Researcher: The target is the uncharacterized 10.2 kDa protein in the GpA 5' region of Escherichia phage P2: MSIRIEIGERYVVTSDSFQFILHEKKRAESGKNAGQEWLAVVGYYPKLSQLVSGLMHHDILTGSAKSFADLNVQVEQLSKRCSEAFGSYGR

The starting minibinder is: MNEDDLSEDEREMIMRKMTPLIYDVQNRIYEKGGDDEDVAAELEKLRKKYPKIFDLYMRMKAEMQ

Structure prediction before any mutation:
Amino acid sequence: MSIRIEIGERYVVTSDSFQFILHEKKRAESGKNAGQEWLAVVGYYPKLSQLVSGLMHHDILTGSAKSFADLNVQVEQLSKRCSEAFGSYGR
Amino acid sequence: MNEDDLSEDEREMIMRKMTPLIYDVQNRIYEKGGDDEDVAAELEKLRKKYPKIFDLYMRMKAEMQ
């Protein structure tokens, strides 16, 4: 199964043949593609639950959240997006 | 090459060896504004260093799409 899930403005989740891949949206710093958006691989995980844990760790460490309220909103949005991507709406 | 000859442990070892090497190349090249051709040229260095495991990794990836 191939997936592409955007989580907030910063992250994209994809899968390859082996694992789930956490990307962070960045812009090229220099060169012929300076300023263009690219997806940096920041983690790869055999299980989606491990990706969710890794996302929280990465987002906290990079200082994206500015308060516990921000973090709680981000956690809720992440959980909702993952549920939509992998759950059945017909239930 | 026949992926059926690889044990689950061998497949995991190939994935664990190659995944960080490949994504580190991609990140480094794209951060500096490179493109897929620049990535391919740098990945060729990995192929020369680990020819058997690199080829197995790519076959596993292609077969499991």

Modeller: All structures and binding effects here come from computation, not measurement.

Researcher: Binder T19 touches target Q19 and Y44, and Y23 touches target D16, I21, V41 and Y44. Binder K32 and D38 form salt bridges with target E29 and K32. Say whether T19N, Y23R, K32H and D38Q raise binding.

Modeller: They don't; predicted binding falls sharply, and no reliable pose emerges. Losing an aromatic ring and both charge pairs may be responsible. The starting design remains the incumbent, our best so far.

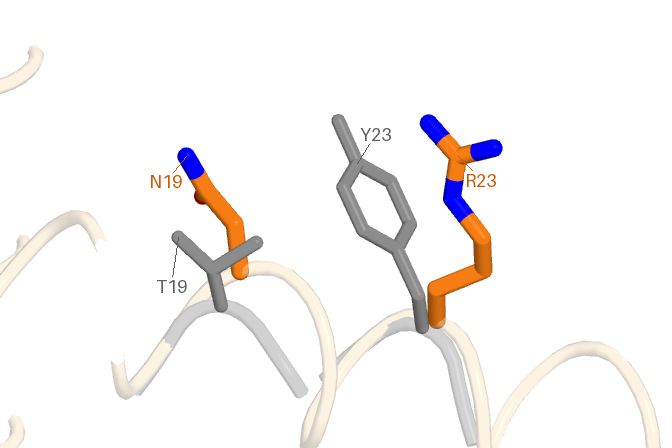
Binder Y23R and T19N, old binder superimposed, with no target residue nearby; close-ups show old side chains gray, new ones orange and target residues blue. The close-ups each come from a single predicted structure, whose polar contacts are dashed; the description keeps to bonds found in a majority of the models.

Researcher: Binder N27 touches target W38, A40 and V41, while E8, Q26 and I29 lack steady contacts. Rate E8Y, Q26R, N27D and I29V: helps, hurts, or neutral?

Modeller: Helps slightly, in the prediction, and this becomes the incumbent. Y8 rests against target F18, and R26 hydrogen-bonds to the target's L39 backbone. D27 keeps the target W38 contact and V41 backbone bond. Binder P20 and Y23 pick up target Y44 and H23, while T19 loses its hydrogen bond. The added packing and backbone bond may supply the gain.

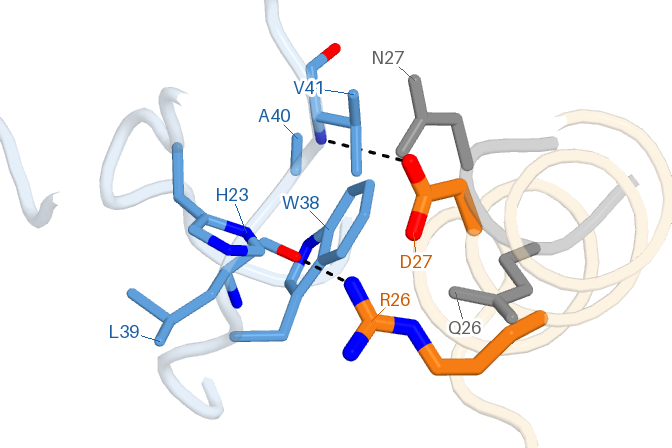
Binder N27D and Q26R with target H23, W38, L39, A40 and V41.

Researcher: Binder Y23 lies against target I21, H23, V41 and Y44, R26 and D27 hold the target backbone, and K32 grazes target S30 and G31. What's the binding verdict on Y23M, R26Q, D27N and K32N?

Modeller: Unfavorable: much weaker predicted binding, with no dependable placement. Two substitutions merely restore starting residues, so I suspect flexible methionine replaces the ring poorly, though it isn't tested alone.

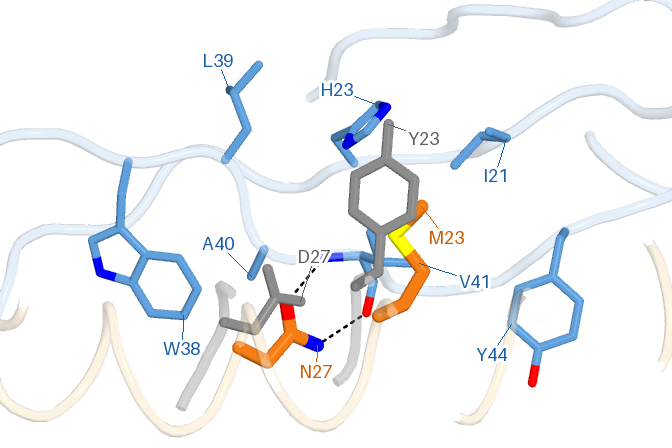
Binder D27N and Y23M with target I21, H23, W38, V41 and Y44.

Researcher: Binder E12 touches target F18, Y23 covers the same patch, and D35 pairs with target K32. Should I expect E12Y, Y23F and D35H to leave binding intact, or change it?

Modeller: Expect a change, much for the worse. The pose is uncertain. Phenylalanine keeps the ring, so the missing hydroxyl or either lost carboxylate could matter.

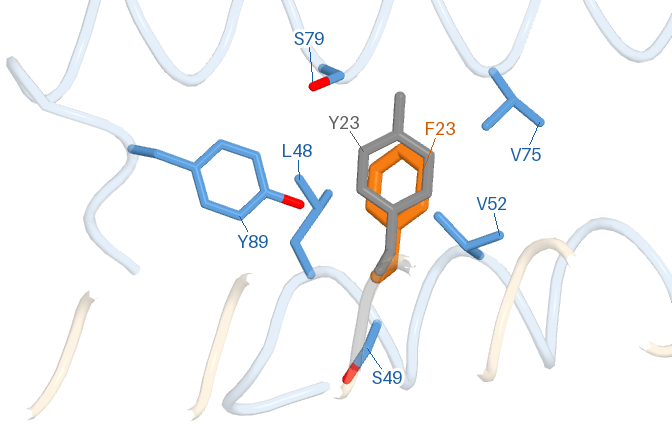
Binder Y23F, old binder superimposed, with target L48, S49, V52, V75, S79 and Y89.

Researcher: Binder V25, E44, K52 and L56 have no lasting target contacts. Do V25A, E44A, K52I and L56F compromise binding relative to the incumbent?

Modeller: No, predicted binding roughly matches it. The replacements also stay off the target, probably explaining the tolerance despite small hydrogen-bond changes elsewhere. They aren't kept.

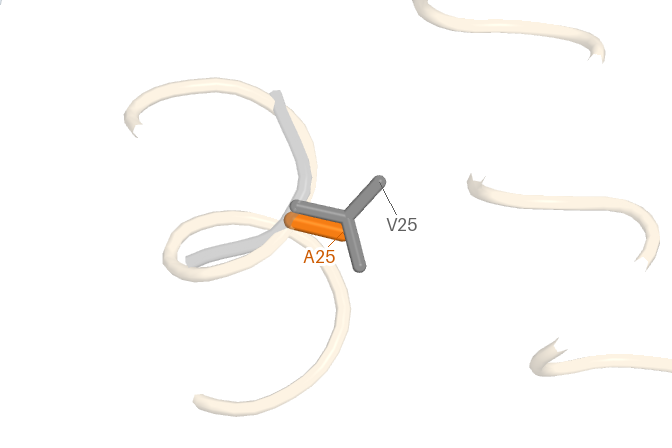
Binder V25A, with no target residue close enough to draw.

Researcher: Binder Y8 and E12 touch target F18, P20 meets target Y44, and M64 meets target D16 and S17. Say whether Y8E, E12A, P20A and M64Q raise binding.

Modeller: They don't; they greatly lower it in the model, leaving no trustworthy pose. Thinner packing around both target rings is a plausible cause.

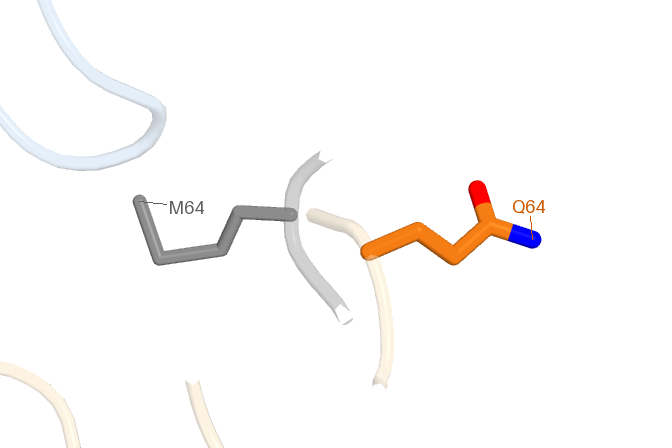
Binder M64Q, old binder superimposed, with no target residue nearby.

Researcher: Binder E12 and M15 touch target F18, M15 also meets target D16, and D27 contacts target W38 and V41. Rate E12F, M15L and D27I: helps, hurts, or neutral?

Modeller: Hurts badly, by prediction, and the contacts can't be assigned. Isoleucine's side chain cannot hydrogen-bond to the target backbone, which may contribute.

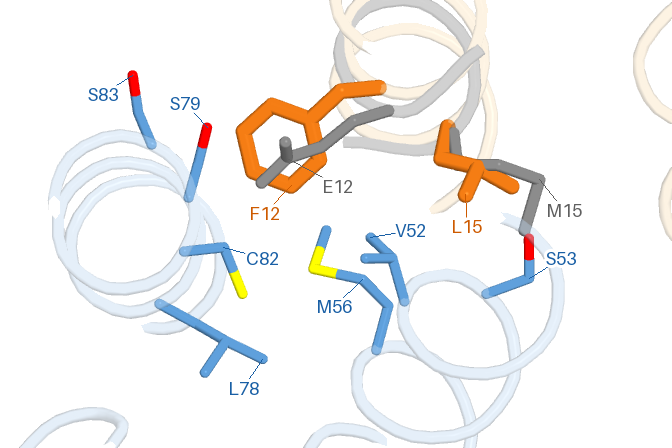
Binder E12F and M15L, old binder superimposed, with target V52, M56, L78 and C82.

Researcher: Binder E12, R26 and Y30 contact target F18, L39 and W38, respectively. What's the verdict on E12W, R26N and Y30A?

Modeller: Unfavorable: far weaker computed binding, without a credible pose. Asparagine probably lacks arginine's reach, and alanine offers target W38 no ring.

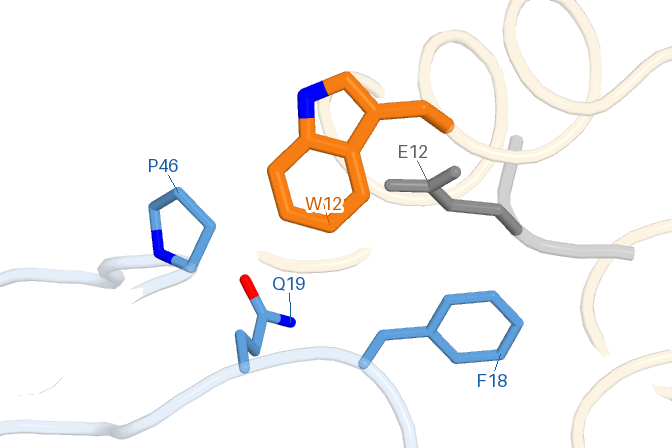
Binder E12W with target F18, Q19 and P46.

Researcher: Binder M15 touches target D16 and F18, T19 and Y30 meet target Y44 and W38, and K32 brushes a target loop. Should I expect M15K, T19W, Y30F and K32S to leave binding intact?

Modeller: Expect a change for the worse. K15 touches target F18 and Q19, W19 meets target Y44 and bonds to D16, and F30 keeps target W38 while its backbone bonds to N33. S32 has no steady partner. The binder shifts, bringing its E3 and L6 onto the target but taking Y8 and E12 off target F18, which may outweigh the gains.

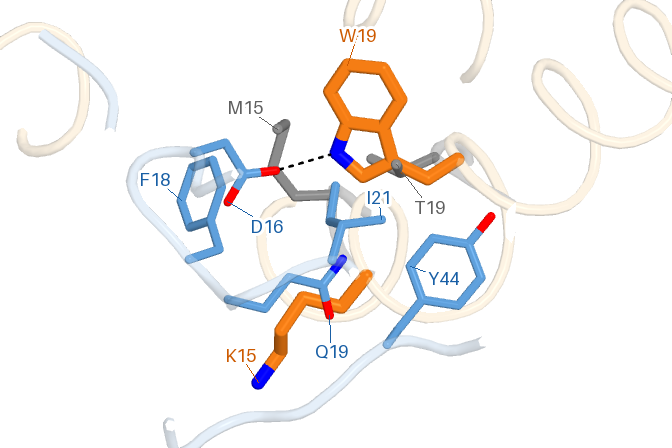
Binder T19W and M15K with target D16, F18, Q19, I21 and Y44.

Researcher: Binder Y8 and Y30 lie against target F18 and W38, and K32 skims target S30 and G31. Do Y8E, Y30F and K32G compromise binding?

Modeller: Yes, severely in the prediction, which cannot place the binder reliably. Glutamate removes aromatic packing, and glycine may loosen the end of the first helix.

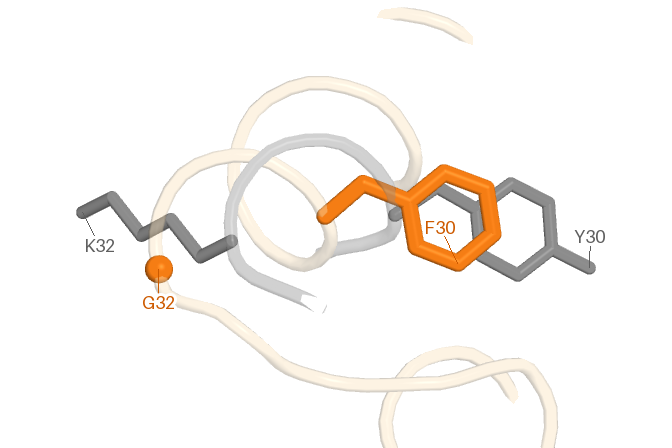
Binder Y30F and K32G, old binder superimposed, with no target residue nearby.

Researcher: Binder R16 grazes target F18, Q19 and P46. P20 and Y30 touch target Y44 and W38, and M64 touches target D16 and S17. Say whether R16F, P20V, Y30W and M64T raise binding.

Modeller: They don't; modelled binding drops. F16 meets target F18 and Q19, V20 keeps target Y44, W30 spans target N33, Q36 and W38, and T64 bonds to target S17. But binder Y8 and E12 again lose target F18, possibly a greater cost.

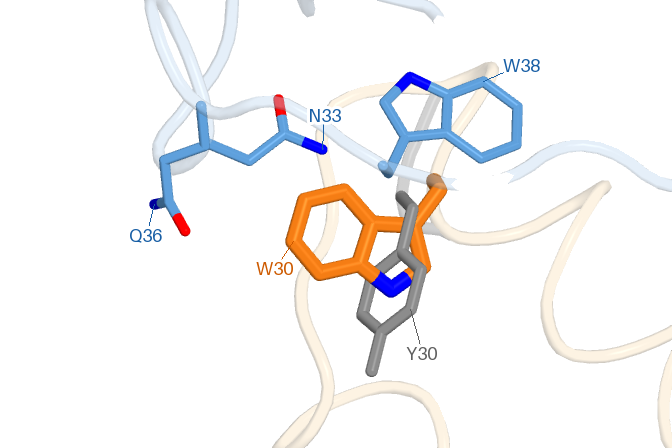
Binder Y30W with target N33, Q36 and W38.

Researcher: In the incumbent, I22, E44, Y57 and R59 lack stable target contacts. Rate I22A, E44A, Y57W and R59E: helps, hurts, or neutral?

Modeller: Helps predicted binding, and all four carry forward. None gains a steady partner, and binder T19 loses target Y44, so contacts don't explain the improvement.

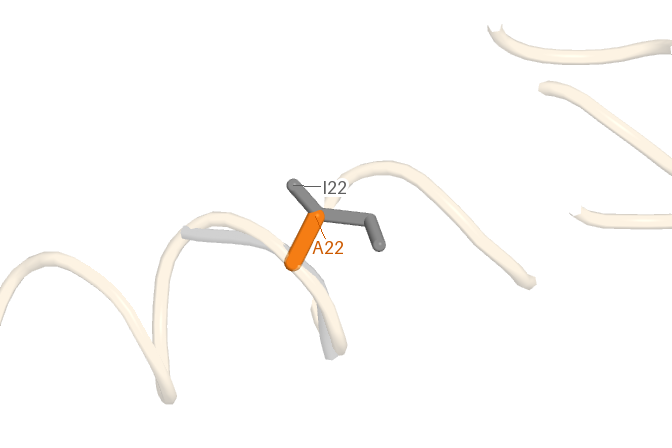
Binder I22A, with no target residue close enough to draw.

Researcher: Binder M15 touches target D16 and F18, R16 brushes the surface nearby, and D35 pairs with target K32. What's the verdict on M15V, R16W and D35Y?

Modeller: Unfavorable: much weaker predicted binding and no settled pose. Valine is shorter and less suited to helices than methionine, and tyrosine lacks aspartate's charge. Either might contribute.

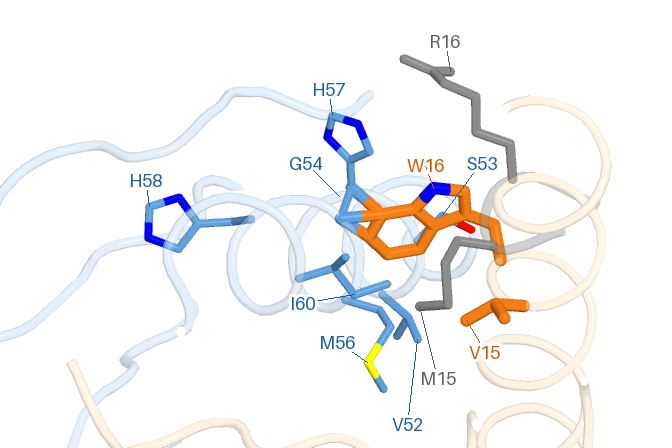
Binder R16W and M15V, old binder superimposed, with target V52, M56, H57, H58 and I60.

Researcher: Binder E3, M13 and I53 make no consistent target contact. Should I expect E3L, M13Y and I53E to leave binding intact, or change it?

Modeller: Expect a change for the better, making this the incumbent. The new residues stay off the target, and binder D35 loses its salt bridge. An effect on the binder's own fold is possible, but the contacts offer no explanation.

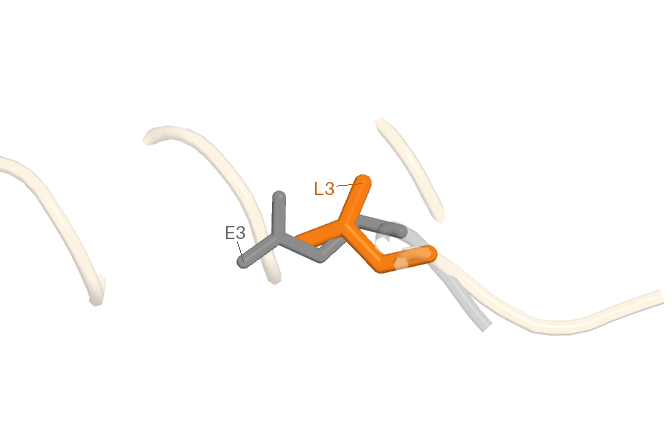
Binder E3L, with no target residue close enough to draw.

Researcher: Binder R11 and E12 touch target F18, E31 pairs with target K26 and touches W38, and G33 bonds backbone to backbone with target K32 and N33. Do R11D, E12I, E31Y and G33R compromise binding?

Modeller: Yes, predicted binding falls steeply, and the pose becomes unreliable. Tyrosine cannot keep the salt bridge, and arginine may distort a turn that glycine permits.

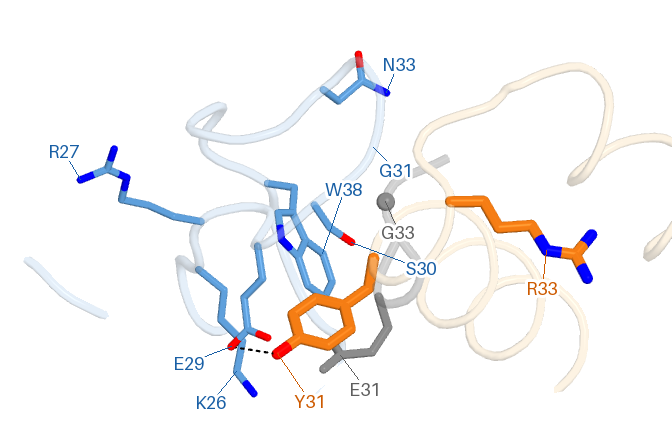
Binder E31Y and G33R with target K26, E29, S30, N33 and W38.

Researcher: Which design is best overall?

Modeller: The one combining rounds 2, 12 and 14. It is predicted to bind far better than the start, with moderate confidence in its interface: MNLDDLSYDEREYIMRKMTPLAYDVRDRVYEKGGDDEDVAAELAKLRKKYPKEFDLWMEMKAEMQ

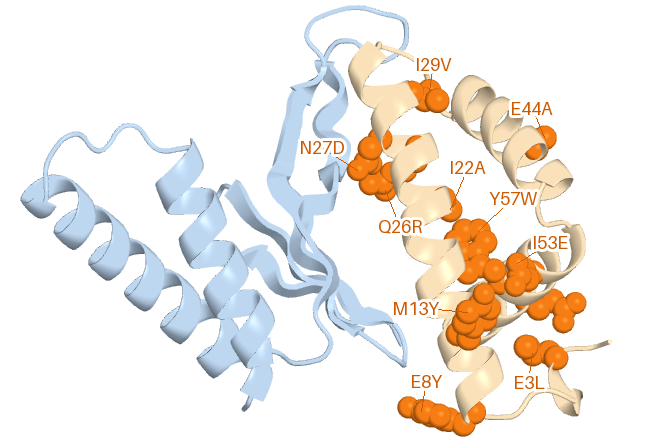
The final complex, with the target pale blue, the binder pale orange and side chains that differ from the start as orange spheres.

Researcher: What does this target want from a binder?

Modeller: The predictions favor a helix covering its aromatic residues with rings and long side chains. Binder Y8, R11, E12 and M15 surround target F18, compact P20 joins Y23 on target Y44, and Y30 lies against target W38. Polar binder R26 and D27 bond to the backbone of target L39 and V41. Acidic binder E31 and D38 pair with target K26 and K32, while glycines 33 and 34 offer backbone bonds to the target loop around N33.

The predictions argue against replacing binder E12, M15, Y23 or Y30, or adding bulk at the expense of existing target F18 contacts. Every gain comes from changing mostly or only positions without steady contacts. Since substitutions always come in groups, none earns individual credit or blame.